User: The target is a HAD-superfamily hydrolase from Halobacteria.

Target sequence: MTTRSTQKTTNEPTIEPDGEQALLFDMDGVILEGYGTDPDVHTRALHDAVVDLGLEAPLESLSALETYEYTEAFQTTCEDLDLDPADFYALREEYSSKRATERIRDGARGLYTDVDALEELECTHSVGLVSNNYDPTVSFVVEYFGLEAFSFVRGRDLGVEGFRRRKPEPYYIETALEALGLDNGIYVGDRETDLLAAQNAGLVPVLIRRPHNEALEPSVDSYLEIDSIEELLELL

Starting binder: SSAALLENNPALAAAFRSMSEEELDDLSYIQMMFALEYYEGVVSAPPDDVSDEEIEKAKRMARILKVMLKELEEKRQ

Predicted complex (target, then binder):
């Protein structure tokens, strides 16, 4: 069951002779197969950070450090262990990026087959990649798979500020637009936060359907829906 | 390494050395990972002051933890 009744979105892509429209894409679930980084990565990353620091954490303190979010409990626990909470938060994310990269190198995630369409889109438009995933991980993916169509590539910054600036905040999408010298275009994502981030940045939200989001019913009231990246070739 | 973990984290080692099988059910994911590392370390390189009974306990604890971790990780896929 799909909610394609929400396809009230504009189908008026503006094609300019000089390619003035930005085509920005999320990574996870759009380019790189799967919903995102395996949650086990983050727990294993915490283990690595504790081991490498030689941290003498009481058994009970380990649970408070396991949270993905920058919580008050995480901060208090870090302070009790004489750690700077923001620094340790960023360090843990560095270990998470390293483990995520290793899994990708080992074949845990590949590219969707329709990614091949990016090279043709790049002939007429500026194509960029903007992701809530860690910037080092995103950079690795682009280099490892040879994704040369992207003229702008950005994951989020490690640490508390990068976490706060993640989608649905428009910050990284706006960074891409500024770098490309453009002020309009589309943002292609696979989930609600992507559509909201596009809307917040003044771009046309585009939802791509993948097996993992068939049941998604976005609350955003204006967006374009596609089943593959190739459909953009007809719409633009 | 596992050996470096045991040497650098005496508070965790002490907690796991005294832990009962029933207490394993209360461990979080990160705690299970450290527990498994401790018990596998005991099995592979027993400290001089660990008895044969403690080595057998470590084998049982490691076996239980491997099952627990596998089940948890399968749920999160």
């Amino acid at each position: 069951m799909t909610t394609r009744s929400t396809q009230k979105t504009t189908n008026e892509p503006t094609i300019e002779p000089d390619g003035e429209q930005a085509l920005l894409f999320d990574m996870d679930g759009v380019i790189l197969e799967g919903y995102g980084t395996d949650p086990d990565v983050h727990t294993r990353a915490l283990h690595d950070a504790v081991v490498d620091l030689g941290l003498e954490a009481p058994l009970e303190s380990l649970s408070a450090l396991e949270t993905y979010e920058y919580t008050e409990a995480f901060q208090t626990t870090c302070e009790d262990l004489d750690l700077d909470p923001a620094d340790f938060y960023a360090l843990r994310e560095e270990y998470s990026s390293k483990r995520a990269t290793e899994r990708i190198r080992d074949g845990a995630r590949g590219l969707y087959t329709d990614v091949d369409a990016l090279e043709e889109l790049e002939c007429t438009h500026s194509v960029g990649l903007v992701s809530n995933n860690y910037d080092p991980t995103v950079s690795f993916v682009v280099e490892y798979f040879g994704l040369e169509a992207f003229s702008f590539v950005r994951g989020r910054d490690l640490g508390v500020e990068g976490f706060r600036r993640r989608k649905p905040e428009p910050y990284y999408i706006e960074t891409a637009l500024e770098a490309l010298g453009l002020d309009n275009g589309i943002y292609v994502g696979d989930r609600e936060t992507d559509l909201l981030a596009a809307q917040n940045a003044g771009l046309v939200p585009v939802l791509i359907r993948r097996p993992h989001n068939e049941a998604l019913e976005p609350s955003v009231d204006s967006y374009l829906e596609i089943d593959s990246i190739e459909e953009l070739l007809e719409l633009l | 390494s596992s050996a470096a973990l045991l040497e650098n984290n005496p508070a965790l080692a002490a907690a796991f050395r005294s832990m009962s099988e029933e207490e394993l059910d209360d461990l979080s994911y990160i705690q299970m990972m450290f527990a498994l590392e401790y018990y596998e370390g005991v099995v592979s390189a027993p400290p001089d002051d660990v008895s044969d009974e403690e080595i057998e306990k470590a084998k049982r604890m490691a076996r239980i933890l491997k099952v627990m971790l596998k089940e948890l990780e399968e749920k999160r896929q």

All structures and binding effects discussed here are computed predictions, not measurements.

What does the binder replacement M33L do?

Expert: Met33, in the binder's fourth helix, rests against the target's Thr43, Arg44 and His47. The replacement is expected to help, and this design becomes the running best. Leucine touches the same residues, so the contacts don't explain the gain, though a less flexible side chain may be easier to hold in place.

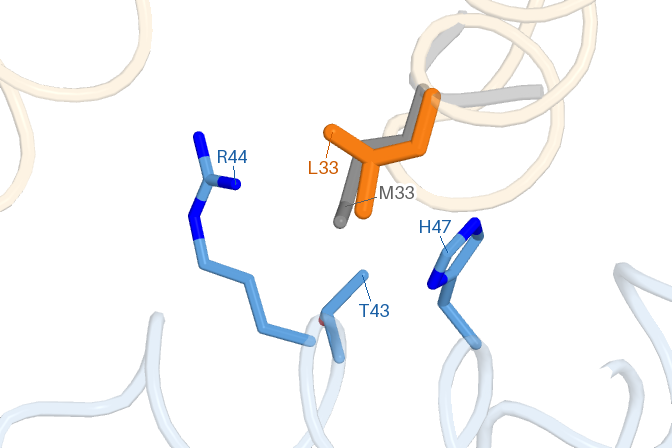
M33L beside target Thr43, Arg44 and His47, with the old side chain gray, the new one orange and target residues blue. Each close-up shows one of several predicted models, with close polar atoms joined by dashes; the description keeps to bonds found in a majority of the models.

User: What about I30T?

Expert: Ile30, in the same helix, nestles among the target's Thr43, Leu46, His47, Leu62 and Glu66. Threonine is predicted to be very harmful, so isoleucine stays. The new residue only touches Thr43 and hydrogen-bonds to Glu66, and binder Asn9 and Leu12 lose contacts too. It is probably too small and polar to cover the target's leucines.

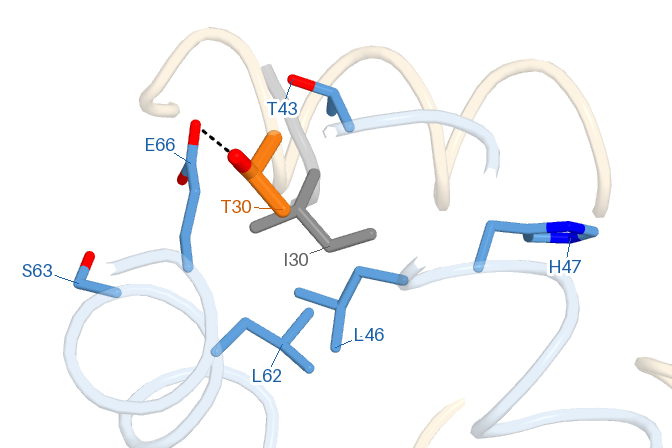
I30T among target Thr43, Leu46, His47, Leu62 and Glu66.

User: How does L12V+F16Y fare?

Expert: Both sit in the binder's second helix, where Leu12 meets target Leu59 and Leu62, and Phe16 meets Leu59. The pair is expected to hurt badly and is dropped. No reliable bound arrangement emerges. Shortening one side chain and adding a hydroxyl to the other may disturb this hydrophobic patch, but their effects can't be separated.

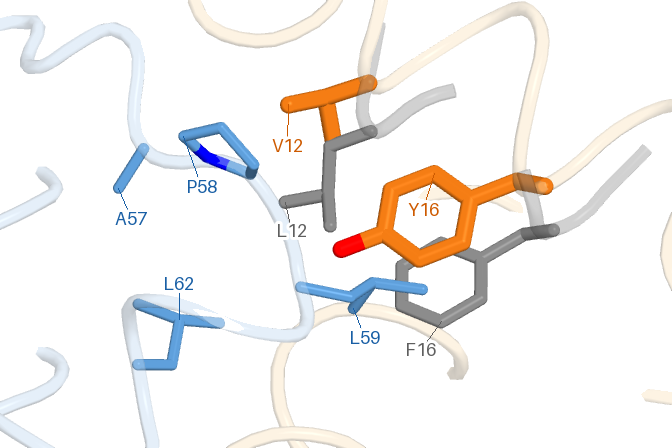
L12V+F16Y near target Ala57, Pro58, Leu59 and Leu62.

User: And N8W?

Expert: Asn8, in the binder's first helix, touches only target Gly54. Tryptophan is predicted to be helpful and joins Leu33 in the running best. It keeps that contact and spreads over the target's Val50, Val51 and Leu55, probably burying hydrophobic surface that asparagine leaves uncovered.

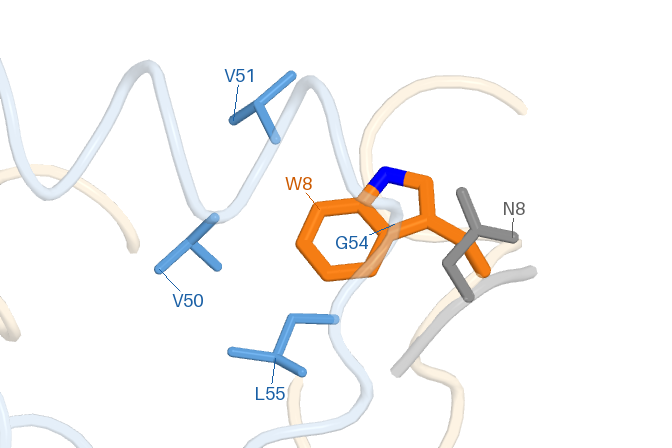
N8W beside target Val50, Val51, Gly54 and Leu55.

User: What happens with I30H?

Expert: Binder Ile30 fills the space between target Leu46, Leu62 and their polar neighbors. Histidine there is expected to hurt severely, leaving the running best unchanged. The binder can't be placed with confidence, so there are no new contacts to read. A flat, polar ring may fit poorly where a branched hydrocarbon sits.

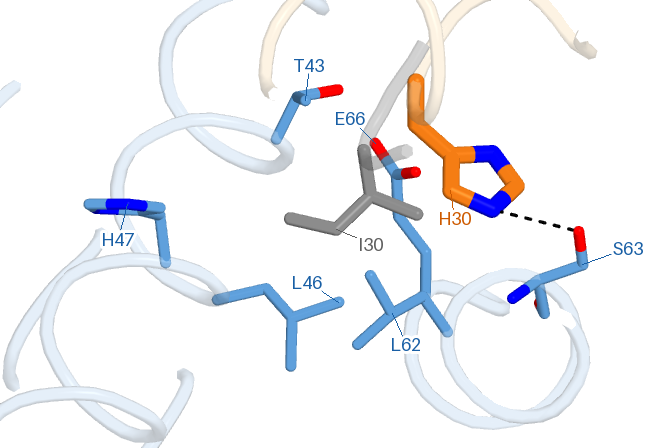
I30H with target Thr43, Leu46, His47, Leu62 and Glu66.

User: What does Y29V do?

Expert: Tyr29, in the binder's fourth helix, lies against target Asp40 and Thr43 and hydrogen-bonds to Asp40. The replacement is predicted to be harmful and isn't kept. Valine retains only Thr43, which suggests that tyrosine's reach to Asp40 matters, whether through its ring or its hydroxyl.

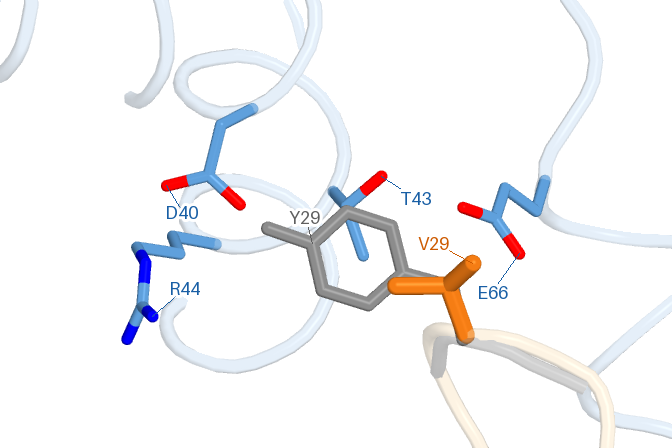
Y29V near target Asp40, Thr43, Arg44 and Glu66.

User: How about the design with I30Y+F34Y?

Expert: Binder Ile30 sits by target Leu46 and Leu62, while Phe34, a helical turn along, contacts target His47, Val50, Val51 and Leu62. Together the replacements are expected to hurt greatly, and neither is carried forward. The modelled complex is too uncertain to interpret. Crowding at position 30 or a buried hydroxyl at 34 could be responsible.

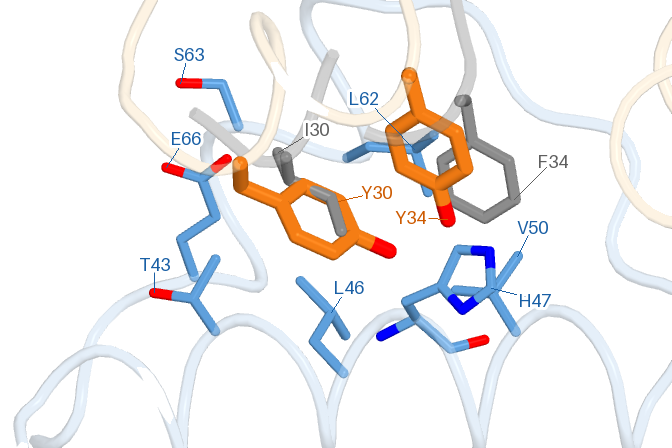
I30Y+F34Y among target Thr43, Leu46, His47, Val50 and Leu62.

User: And I30N?

Expert: Binder Ile30 makes nonpolar contact with target Thr43, Leu46, His47, Leu62 and Glu66. Asparagine is predicted to be very harmful and is discarded. It hydrogen-bonds to Glu66 and the backbone of Thr43 and His47, and still touches Leu46, but loses Leu62. Binder Ser28 also switches its hydrogen bond from target Ser63 to Glu66. The new bonds probably can't repay the cost of stripping water from an amide and losing hydrophobic packing.

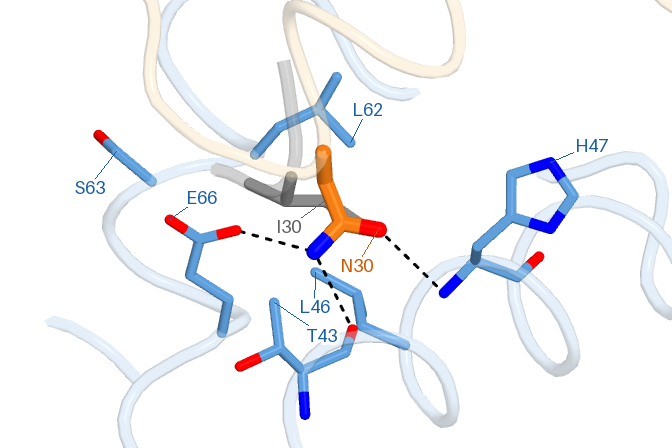
I30N beside target Thr43, Leu46, His47, Leu62, Ser63 and Glu66.

User: What comes of S28T?

Expert: Ser28, in the loop before the binder's fourth helix, hydrogen-bonds to target Ser63. Threonine is predicted to be harmless but brings no clear gain, so the running best keeps serine. Its hydroxyl makes the same bond, and the extra methyl group apparently adds little.

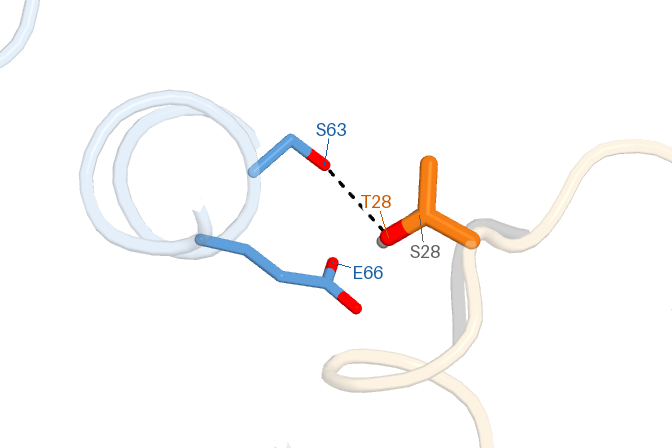
S28T next to target Ser63 and Glu66.

User: What about F34V+R76Y?

Expert: Binder Phe34 spans target His47, Val50, Val51 and Leu62. Arg76, in the binder's fifth helix, touches target Pro39, hydrogen-bonds to its backbone and forms a salt bridge with Asp40. This combination is expected to hurt a great deal and is set aside. Val34 reaches only Leu62, while Tyr76 leans on Pro39 and Asp40 without the polar bonds. Binder Leu12 and Glu73 also lose contacts. The missing ring at 34 is a plausible cause, though this design doesn't isolate it.

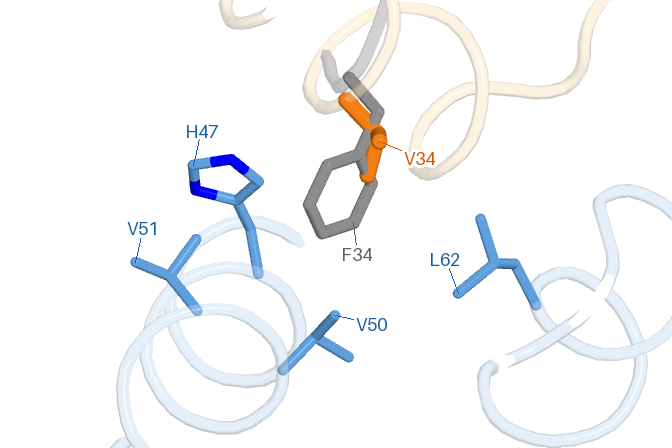
F34V with target His47, Val50, Val51 and Leu62.

User: How does L12F+I30Y turn out?

Expert: Binder Leu12 touches target Leu59 and Leu62, and Ile30 shares Leu62 while also reaching Leu46 and its neighbors. The pair is predicted to be severely harmful, so the running best stands. No dependable binding geometry is found. Larger rings may crowd the area around Leu62, but each one's share is unclear.

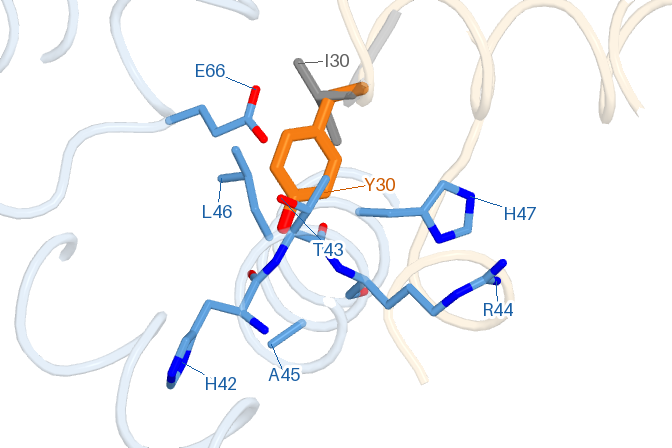
I30Y laid onto the earlier design's pose, near target Thr43, Leu46, His47 and Glu66.

User: And Q77F?

Expert: Gln77, at the binder's C-terminus, hydrogen-bonds to target Asp38. Phenylalanine is expected to make little difference and isn't adopted. Its ring rests on Asp38 instead, while binder Arg76 loses its bond to the backbone of target Pro39. The new packing may roughly offset the lost bonds, or this end may simply contribute little.

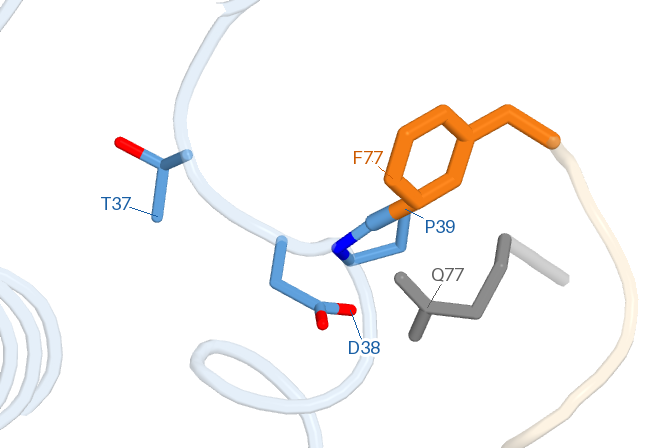
Q77F near target Thr37, Asp38 and Pro39, with the old binder laid onto the new pose.

User: What does E37D+R76M do?

Expert: Glu37, in the binder's fourth helix, hydrogen-bonds to target His47, and binder Arg76 engages target Pro39 and pairs with Asp40. The two replacements together are expected to help, and both enter the running best. Asp37 keeps the His47 bond with a shorter side chain, while Met76 lies against Pro39 and Asp40 without arginine's polar bonds. The salt bridge thus seems dispensable, but the contacts don't explain the gain, and neither replacement can take the credit alone.

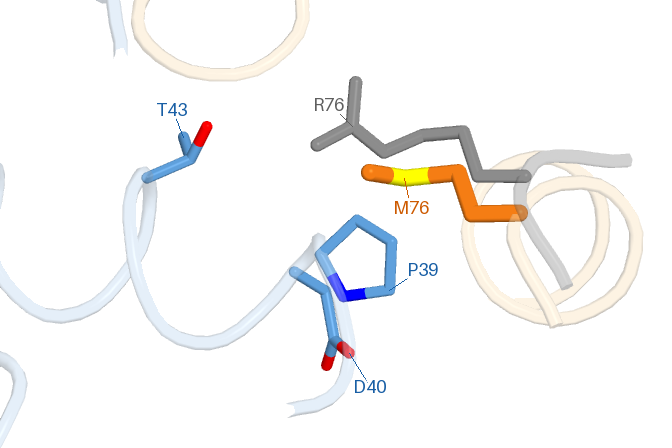
R76M beside target Pro39, Asp40 and Thr43.

User: How about I30S?

Expert: Binder Ile30 is still surrounded by target Thr43, Leu46, His47, Leu62 and Glu66. Serine is predicted to be highly harmful and is rejected. Only the Glu66 contact survives, and binder Leu12 and Ser28 lose their respective holds on target Leu62 and Ser63. As with threonine, a small polar residue probably leaves the hydrophobic space unfilled.

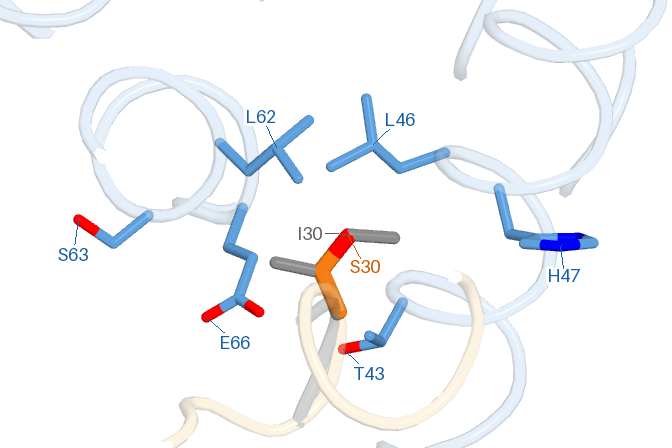
I30S among target Thr43, Leu46, His47, Leu62, Ser63 and Glu66.

User: What does L12F do by itself?

Expert: Binder Leu12 lies against target Leu59 and Leu62. Phenylalanine is expected to hurt, so leucine remains. The ring touches the same partners, but binder Asn9 loses contact with target Glu56, and binder Gln31 with target Leu62. The extra bulk may nudge nearby parts of the interface apart.

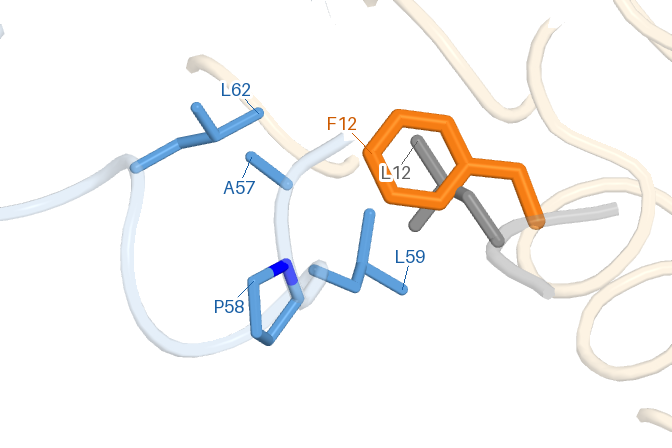
L12F near target Ala57, Pro58, Leu59 and Leu62.

User: And the design with Q31I+F34L?

Expert: Gln31, in the binder's fourth helix, touches target Leu59 and Leu62 and hydrogen-bonds to the Leu59 backbone. Binder Phe34 covers target His47, Val50, Val51 and Leu62. Replacing both is predicted to be very harmful, and the running best holds. There is no trustworthy model of this complex. Isoleucine's side chain can't hydrogen-bond and leucine is smaller than phenylalanine, so either could contribute.

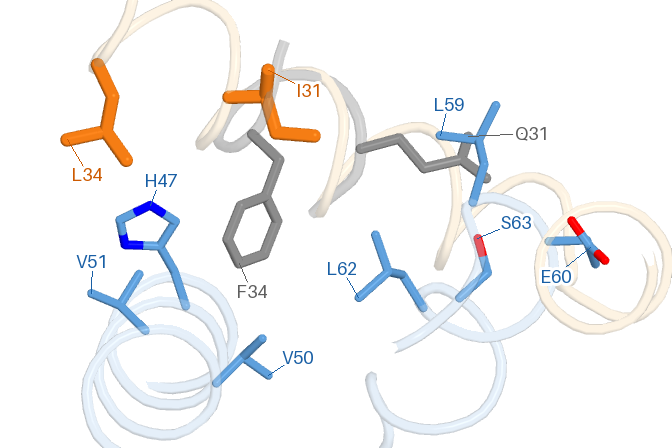
Q31I+F34L laid onto the earlier design's pose, beside target His47, Val50, Val51, Leu59 and Leu62.

User: What happens with W8R?

Expert: Binder Trp8 covers target Val50, Val51, Gly54 and Leu55. Arginine is expected to hurt, and tryptophan is retained. Like the original asparagine, arginine touches only Gly54, suggesting that this patch needs a broad nonpolar face and that length alone won't do.

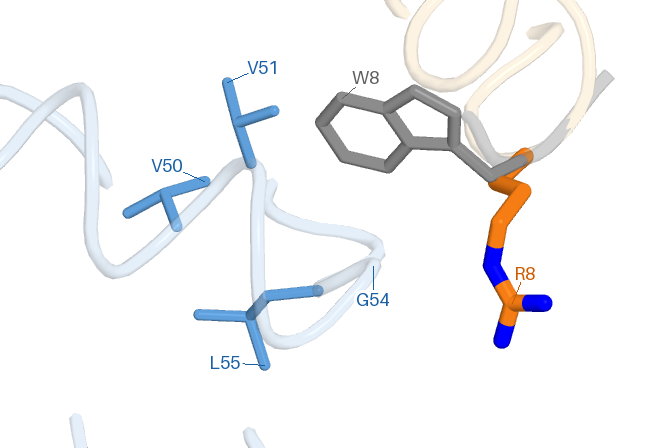
W8R with target Val50, Val51, Gly54 and Leu55.

User: What about N9I+F34L?

Expert: Asn9, in a binder loop, touches target Glu56 and hydrogen-bonds to the Ala57 backbone, while binder Phe34 bridges target His47, Val50, Val51 and Leu62. The pair is predicted to be strongly harmful and isn't kept. Ile9 meets Gly54 and Glu56 without the hydrogen bond, and Leu34 holds only His47 and Val50. Binder Trp8 also slips off target Val50 and Leu55, and binder Gln31 off Leu62. Either replacement might loosen this shared patch.

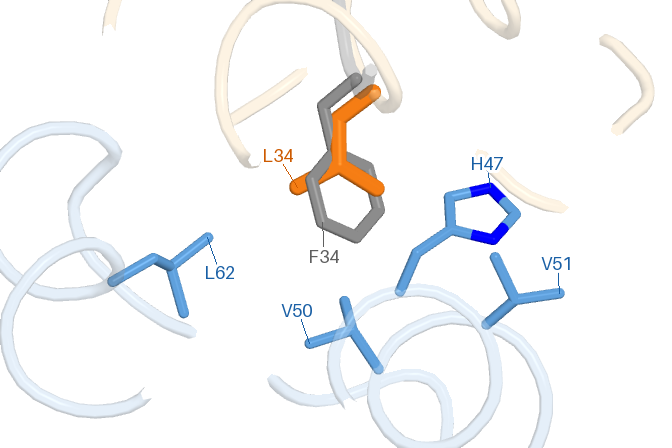
F34L beside target His47, Val50, Val51 and Leu62.

User: Which design is best overall?

Expert: It carries N8W+M33L+E37D+R76M. Relative to the start, these replacements are expected to help greatly, and the interface is modelled with confidence.

Final binder: SSAALLEWNPALAAAFRSMSEEELDDLSYIQMLFALDYYEGVVSAPPDDVSDEEIEKAKRMARILKVMLKELEEKMQ

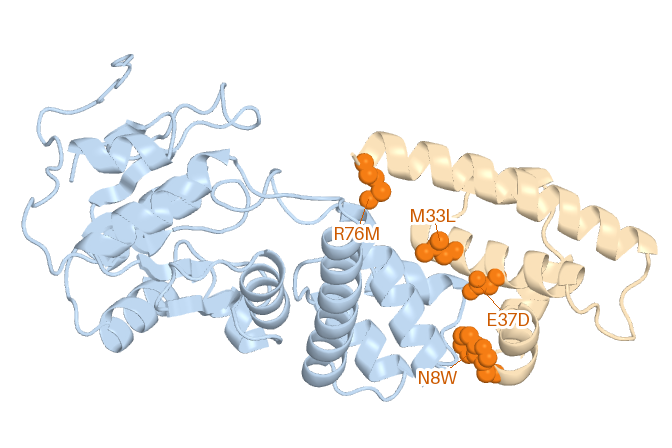
The whole final complex, with the target pale blue, the binder pale orange and side chains that differ from the start as orange spheres.

User: What does this target want from a binder?

Expert: The predictions favor closely fitted hydrophobic side chains over the target's Leu46, Val50, Val51, Leu55, Leu59 and Leu62. On the binder, that most clearly means isoleucine at 30, along with tryptophan's broad ring at 8 and leucine at 12. Phe34 also looks central, although it is only ever replaced alongside another residue, as is Phe16. Near target Thr43, the binder does better with leucine at 33 and tyrosine at 29.

Around this core, the favored design keeps hydrogen bonds from binder Asn9 and Gln31 to the target's backbone, from a small hydroxyl residue at 28 to target Ser63, and from Asp37 to target His47. Binder Glu73 pairs with target Arg44, and Met76, favored together with Asp37, covers target Pro39 and Asp40.

The predictions argue against polar residues at 30, even ones that add hydrogen bonds, and against arginine at 8, extra bulk at 12 and a short side chain at 29. More tentatively, they disfavor shrinking the ring at 34 to an aliphatic side chain.